A nanobody against the Rieske iron-sulfur subunit of an actinomycete cytochrome bc1 complex

Target, the Rieske subunit: MGLGLLAACSTGGDGGPRATPGGPLVALADVPVGGSVAVTTAAGDRIVVAQPTAGRVVAFSAICTHMRCTVAPDGELLRCPCHGSVFEAATGAVVDGPATEPLRAHPVRVEGDGVVEAST

Starting nanobody: DVQLQESGGGLVQAGGSLRLSCAASGSISSLRLMGWWRQAPGKEREFVARIFKDGDIFLADSVKGRFTISIDSAENTLALQMNRLKPEDTAVYYCFAYRGQRYWGQGTQVTVSS

A model of the two together, with the target as the first chain:
């Protein structure tokens, strides 16, 4: 019980913590530079938020384009647990199939110390 | 700047076996993942098998139960054991690796006669 459940988080799952309506998706400091974190938006969208270089953020739907499993962060990569598709966290591009389509972009920006959704 | 070189392709009768090897420049342990793709004439290149650095393995449904992917750390090679080959397995087989970018071998022809 307790924190052991967080340690049992697999490379695929139900996505990350759900953001509060009107609040940030995640603290900028919690997004690894060169990596990503999983977040669920207030609207329930499962996404990954990446920081390719310090202070620059991008985000993508975490829904794998092959069979709609939820991808999970793995350093600079995202791994689909179902059939092993691999994407770049920085771009959403396919690194290795069976998926053939990139992850859908989810616009974000830095606001203060947090990462927020962008309307465009 | 990872160089990949495949070997072991050839002609084999249906039901037979082949073992492909892929030699990598530098240590295979530095690669995030390696795998095999194939391309038949007139078709798109298709995923066959992948092994991640952590040892996790994925196979295409069309080859499950017939193909096995493995790494030989002592020989610094990736292998694909192909059993119960079918004419539909005829293709050029490409070794693939990733470390910051994608790397491809030149391919080795596998031809399965009926």
């Amino acid at each position: 019980m307790g924190l052991g459940l967080l340690a049992a988080c697999s490379t695929g799952g139900d996505g990350g913590p759900r953001a509060t309506p009107g609040g940030p998706l995640v603290a900028l400091a919690d997004v690894p530079v060169g990596g990503s974190v999983a977040v669920t938006t207030a609207a329930g969208d499962r996404i990954v938020v990446a920081q390719p270089t310090a202070g620059r953020v991008v985000a993508f739907s975490a829904i794998c384009t092959h069979m709609r499993c939820t991808v999970a962060p793995d350093g600079e990569l995202l791994r689909c647990p179902c059939h092993g598709s691999v994407f770049e966290a920085a771009t959403g591009a396919v690194v290795d199939g069976p998926a053939t389509e990139p992850l859908r972009a989810h616009p974000v920006r830095v606001e203060g110390d947090g990462v927020v959704e962008a309307s465009t | 700047d990872v160089q990949l070189q495949e070997s072991g392709g050839g002609l084999v009768q249906a039901g037979g076996s082949l073992r492909l090897s892929c030699a990598a420049s530098g240590s295979i342990s530095s690669l995030r993942l390696m795998g095999w793709w194939r391309q038949a004439p007139g078709k798109e290149r298709e995923f066959v098998a992948r092994i991640f650095k952590d040892g996790d393995i994925f196979l295409a449904d069309s080859v499950k139960g017939r193909f096995t992917i493995s790494i030989d750390s002592a020989e610094n090679t990736l292998a694909l054991q192909m059993n119960r080959l079918k004419p539909e397995d005829t293709a050029v087989y490409y070794c693939f690796a990733y470390r910051g970018q994608r790397y491809w071998g030149q391919g080795t022809q596998v031809t399965v006669s009926s």

The site ran across strands and loops between target D74 and P98, with numbering sequential along each chain and no antibody scheme applied. It offered acidic D74, E76 and D96, basic R79, nonpolar L77, V86 and V95, and a turn from P81 to G84. At the start, binder R32 in CDR1 paired with target D74 and E76. In CDR2, R50 paired with target D96, while D54 and D56 engaged target R79. CDR3 lay over target V95, and framework W37 and F47 covered target D96 to P98.

All structures and binding outcomes here were computed, and none was backed by a measurement. Each variant was made from and compared with the working design, the best so far, and its edits were discarded unless noted.

1. F58L+Y98N was strongly disfavored by the calculation. Binder F58 had rested on target C82, H83 and G84, and binder Y98 on target L77 and V95. The variant could not be placed reliably. Loss of aromatic surface was a plausible cause, though the edits could not be judged separately.

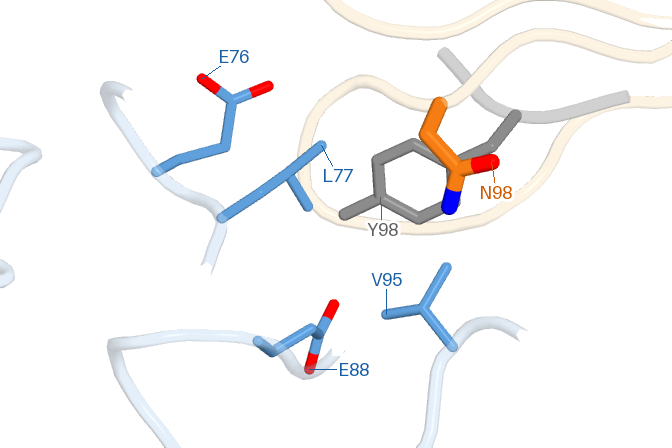
Y98N near target L77, E88 and V95, with the old side chain gray, the new one orange and target residues blue. Each close-up shows one of several predicted models, with close polar atoms joined by dashes; a bond that most other predictions lack is treated as absent in the text.

2. R32K was expected to hurt. Lysine kept the salt bridge to target D74 and the contact with L77, but lost the bridge to E76 and the hydrogen bond to the D74 backbone. Positive charge alone seemed insufficient, probably because arginine's broad guanidinium group can reach several partners at once.

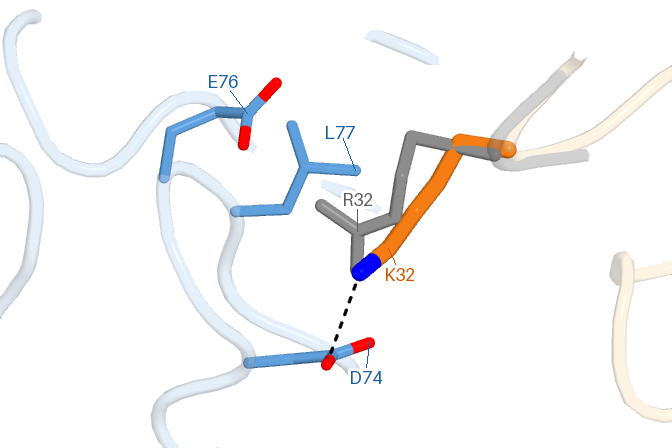
R32K beside target D74, E76 and L77.

3. F52W was expected to enhance affinity and entered the working design. The larger ring retained target R79 and V86 and also reached L77. Binder F47 gained contact with target D96, while binder R32 lost its hydrogen bond to the target backbone. Wider nonpolar coverage may have supplied the benefit in this background.

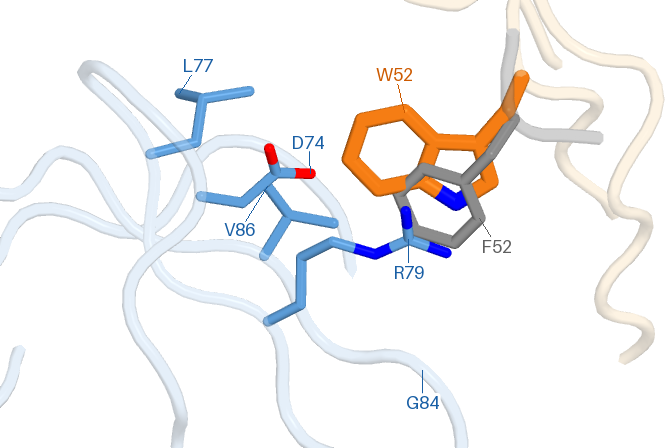
F52W with target L77, R79 and V86.

4. L33H+R102K was much less likely to bind, by the model. Histidine stayed against target V86 and added a hydrogen bond to D96, while lysine stayed on target V95 and bonded to the V94 backbone. Elsewhere, binder F47 left target D96, and binder Y98 lost a hydrogen bond to target E88. These exchanges did not readily explain so large a decline.

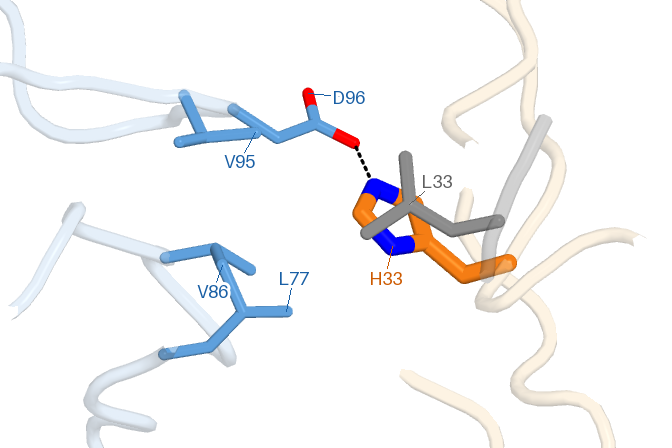
L33H among target L77, V86, V95 and D96.

5. Y98V was expected to reduce affinity sharply. The tyrosine had covered target L77 and V95 and hydrogen-bonded to E88; with valine, no dependable binding mode emerged. This single edit suggested that the patch required the reach of a large side chain as well as nonpolar character.

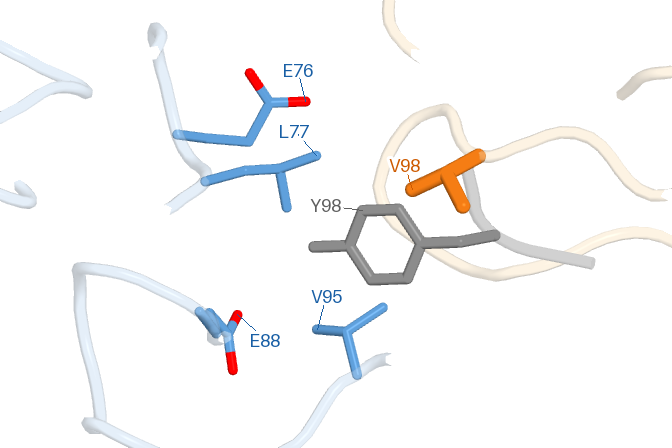
Y98V near target L77, E88 and V95.

6. The calculation favored R50K+D56Q+R102H, and all three edits were carried forward. Binder K50 preserved the salt bridge to target D96 and the backbone bonds to G84 and G97, but leaned on G84 instead of V86 and D96. Binder Q56 held target R79 by a hydrogen bond in place of a salt bridge, and binder H102 bonded to target D96 while still touching V95. Binder R32 regained its backbone bond and F58 spread along the target's turn, whereas binder L33 and F47 shed contacts. No single edit could be credited.

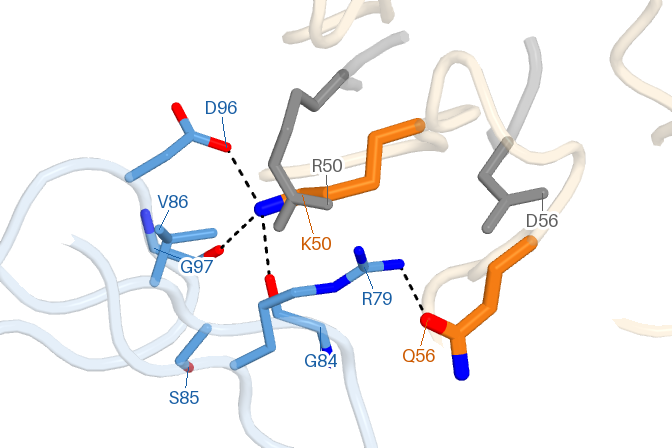
R50K and D56Q with target R79, G84, V86, D96 and G97.

7. R32M+W52D was expected to hurt badly, and the model found no convincing pose. Methionine removed the charge that had paired with target D74 and E76. Aspartate put a small charged group where a ring had covered target L77, R79 and V86. Either change could have been responsible.

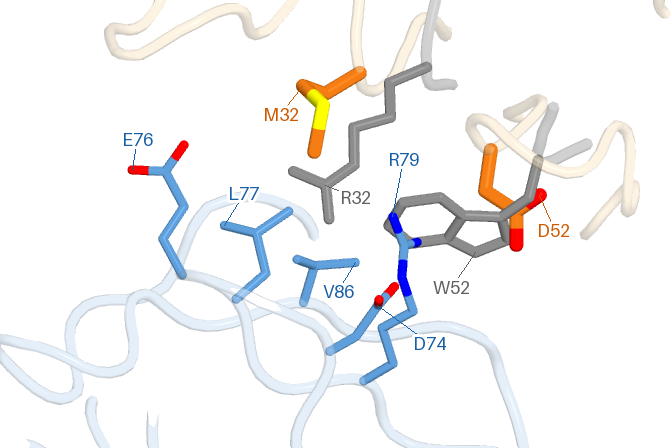
R32M and W52D near target D74, E76, L77, R79 and V86.

8. By the model, L33R+F58S+Y98Q made binding far less likely. Binder L33 had only grazed target V86, but F58 and Y98 of the binder had covered the target's turn and its L77 and V95 patch. The pose became uncertain, perhaps because polar side chains replaced both rings.

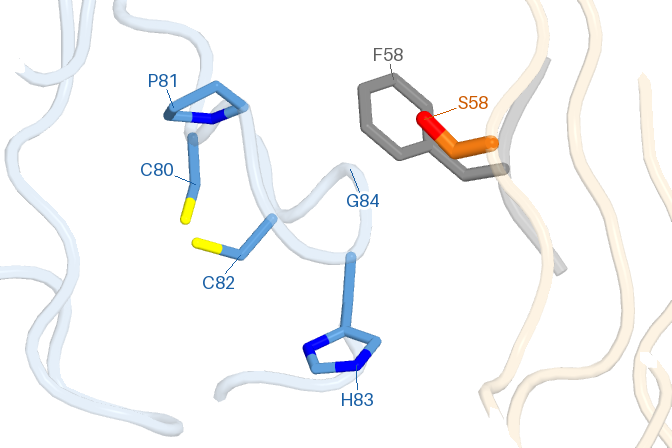
F58S beside target P81, C82, H83 and G84.

9. R32Y+K50R+F96P was heavily disfavored by the calculation, and the binder shifted. Tyrosine touched target D74, E76 and L77 and bonded to the E76 backbone, but could form no salt bridges. Arginine kept the bridge to target D96 without the bond to G97. Proline, which can distort a strand, lost the phenylalanine's contact with target D96. New hydrogen bonds to target P81 and E88 evidently did not compensate.

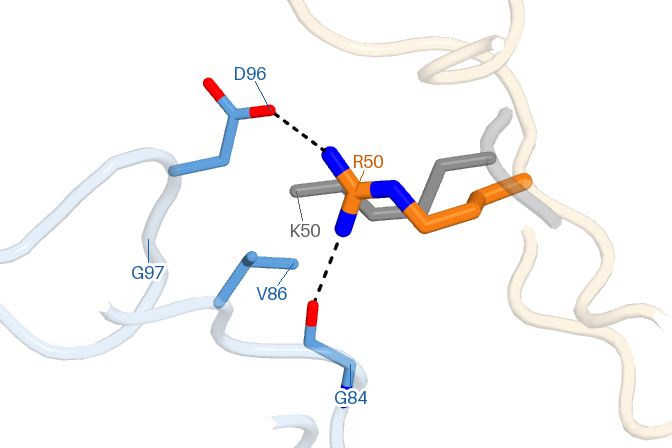
K50R with target G84, V86, D96 and G97, the old binder laid onto the new pose.

10. D54T was expected to reduce affinity. The aspartate had formed a salt bridge with target R79, whereas threonine made no lasting contact. Although binder H102 gained a bond to the target V95 backbone, the lost charge pair seemed to matter more.

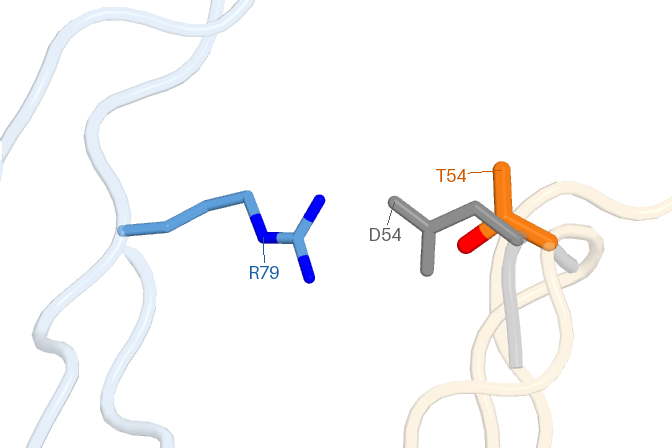
D54T and target R79.

11. The calculation disfavored F58Y+F96R. Tyrosine remained on the target's turn but lost C82, and arginine formed a salt bridge with target D96. Meanwhile binder W37 and H102 lost their hydrogen bonds to that aspartate, and binder Q56 lost its bond to target R79. The new charge may have displaced existing partners of target D96.

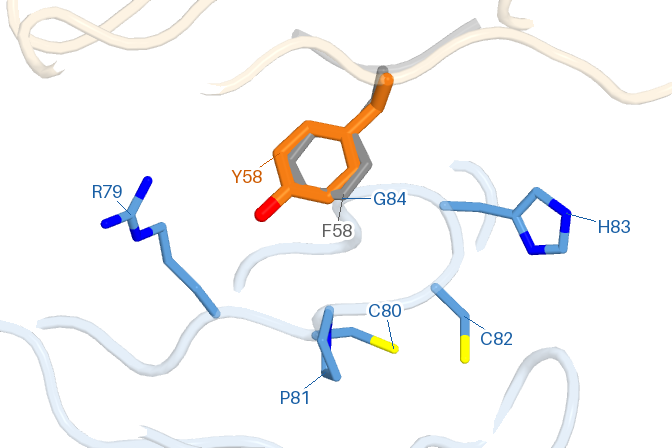
F58Y beside target P81, C82, H83 and G84.

12. L33M+D54W+F58L was expected to hurt severely. It removed the acid facing target R79 and the ring on the target's turn, and altered a residue only marginally in contact with target V86. No trustworthy pose resulted, so the damage could not be apportioned.

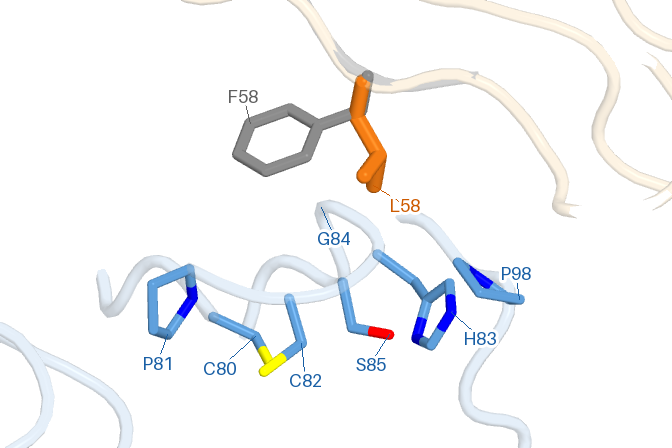
F58L near target P81 to G84, the variant laid onto the earlier design's pose.

13. F58Y+F96Y+Y98H was far less likely to bind, by the model. Binder Y58 again lost target C82, and binder H98 kept target V95 but not L77. Binder Y96 hydrogen-bonded to target D96 as binder W37 ceased to, and binder R32 lost its polar hold on target D74. Keeping a ring at each position was apparently not enough.

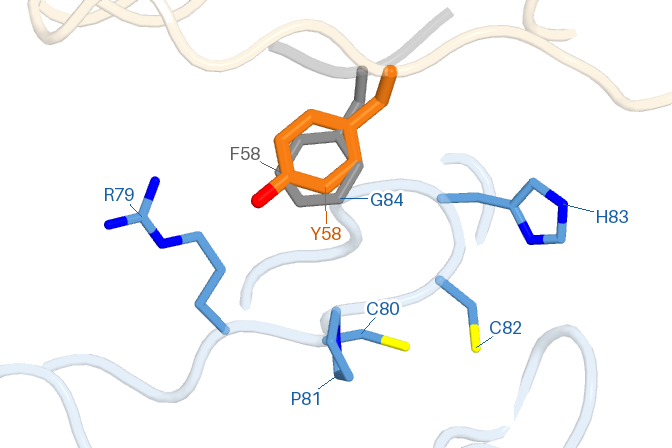
F58Y with target R79 to G84.

14. A large reduction in affinity was expected for R32F+D54S. The edits removed the charges that had paired with target D74 and E76 on one hand and R79 on the other. The model could not settle on a pose, consistent with those salt bridges helping to orient the binder.

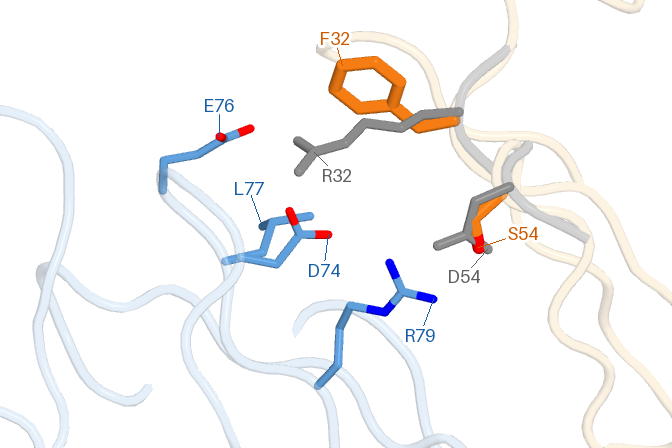
R32F and D54S near target D74, E76, L77 and R79, the variant laid onto the earlier design's pose.

15. R32H+Y98M was strongly disfavored by the calculation. Histidine, shorter than arginine and mostly neutral, made no stable contact, and methionine touched target V95 alone. Neither position now covered target L77, which probably compounded the loss of the salt bridges. Binder W37 also lost its bond to target D96.

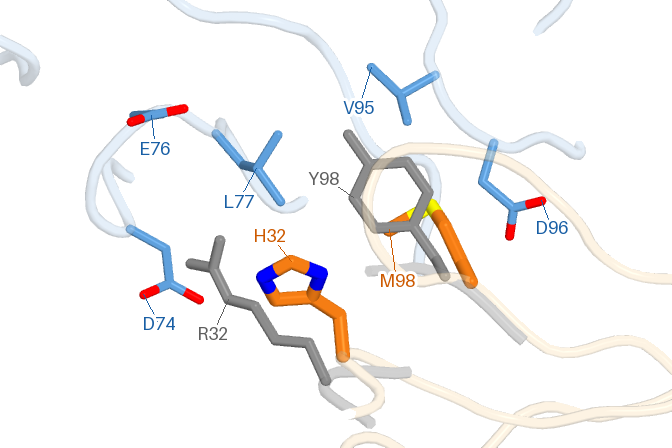
R32H and Y98M with target D74, E76, L77 and V95.

16. The model rated R32Y+K50Q+F58L much less likely to bind and gave it no reliable placement. Neutral side chains replaced the cations serving target D74, E76 and D96, and leucine replaced the ring on the turn. Poorer charge matching was a likely contributor.

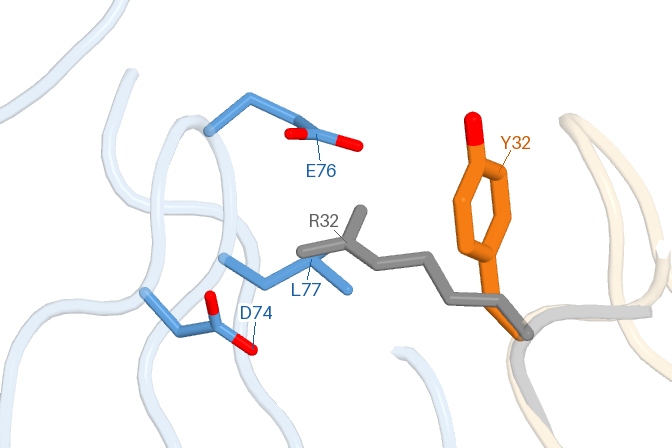
R32Y near target D74, E76 and L77, the variant laid onto the earlier design's pose.

17. W52F+R99N was expected to help and became the working design. Phenylalanine kept target R79 and V86 and exchanged L77 for G84. Binder position 99 had no persistent contact before or after. Binder L33 now touched target D96, and binder H102 left that aspartate to bond with the target V95 backbone. Since tryptophan had been favored earlier, either R99N supplied the gain or the intervening edits had changed which ring fitted best; the contacts did not settle this.

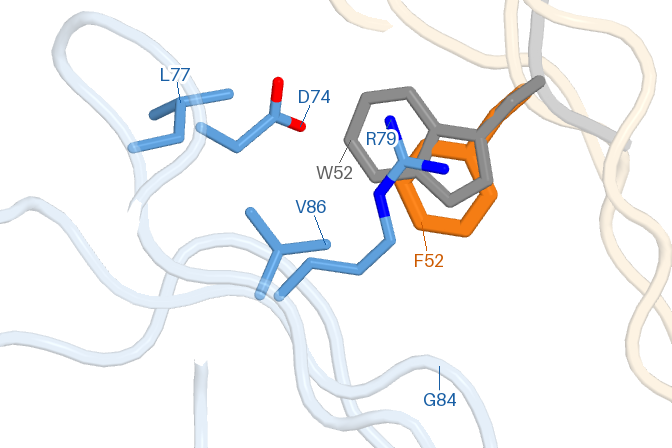
W52F among target L77, R79, G84 and V86.

18. R32L+L33D+D54N was expected to reduce affinity greatly, and its pose was unresolved. Leucine and asparagine could not maintain the salt bridges to target D74, E76 and R79. Aspartate replaced a leucine lying against target D96, where like charges may have repelled.

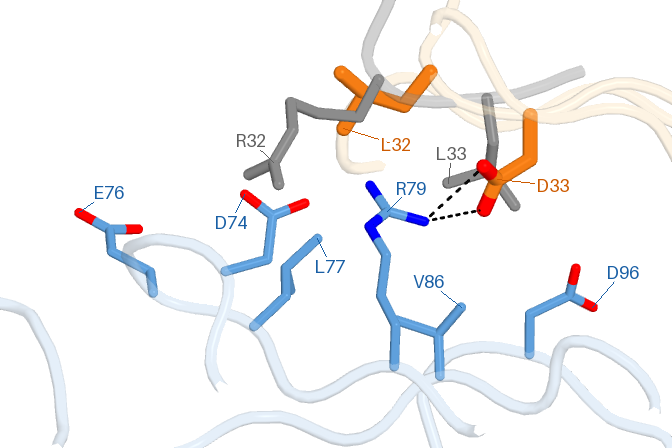
R32L and L33D near target D74, E76, V86 and D96.

19. The calculation strongly disfavored K50R+Q56D+H102Q. Arginine kept lysine's polar contacts while leaning on target V86 and D96 instead of G84. Aspartate restored a salt bridge to target R79, and glutamine retained the bond to the target V95 backbone. Binder D61 lost a hydrogen bond to target H83, but binder L33 and Y98 gained contacts, leaving the size of the decline unexplained.

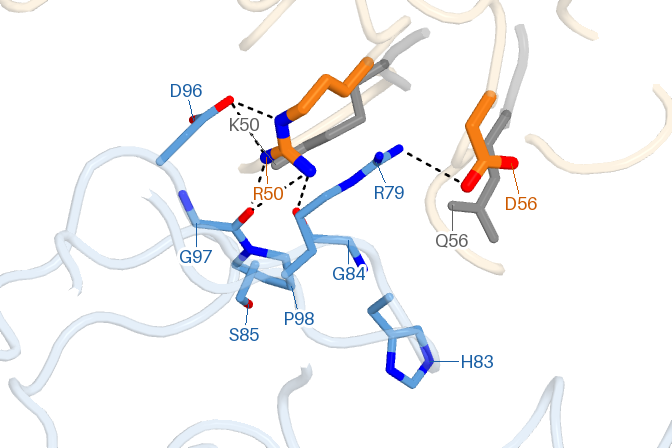
K50R and Q56D with target R79, G84, D96 and G97.

The best design overall was variant 17, which the calculation favored far above the start. It carried R50K+D56Q+R99N+R102H, position 52 having returned to phenylalanine, and its interface was predicted with confidence.

Final nanobody: DVQLQESGGGLVQAGGSLRLSCAASGSISSLRLMGWWRQAPGKEREFVAKIFKDGQIFLADSVKGRFTISIDSAENTLALQMNRLKPEDTAVYYCFAYNGQHYWGQGTQVTVSS

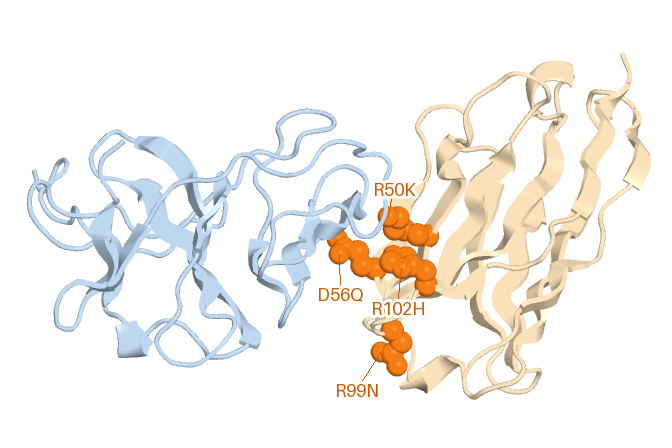
The final complex, with the target pale blue, the binder pale orange and side chains that differ from the start as orange spheres.

The predictions favored a binder that met this target's charges with opposite ones and laid aromatic rings between them. Single edits gave the clearest evidence: arginine at binder position 32 for target D74 and E76, aspartate at 54 for target R79, and tyrosine at 98 for target L77 and V95. The favored designs also had phenylalanine or tryptophan at binder position 52, over target R79 and V86, and phenylalanine at 58 on the turn, although 58 was never edited alone.

Around target D96, the best design placed binder L33, W37, K50 and F96, combining a salt bridge and hydrogen bonding with nonpolar cover. Binder K50, Q56 and H102 were favored as a set, while framework W37, F47 and D61 made contacts that no edit tested. The predictions argued against removing the charge at binder position 32 or 54, shrinking the ring at 98, or using combinations that put polar residues at 33 or replaced F58 or F96. Added salt bridges and hydrogen bonds did not by themselves signal better predicted binding, particularly when existing partners of target D96 were lost.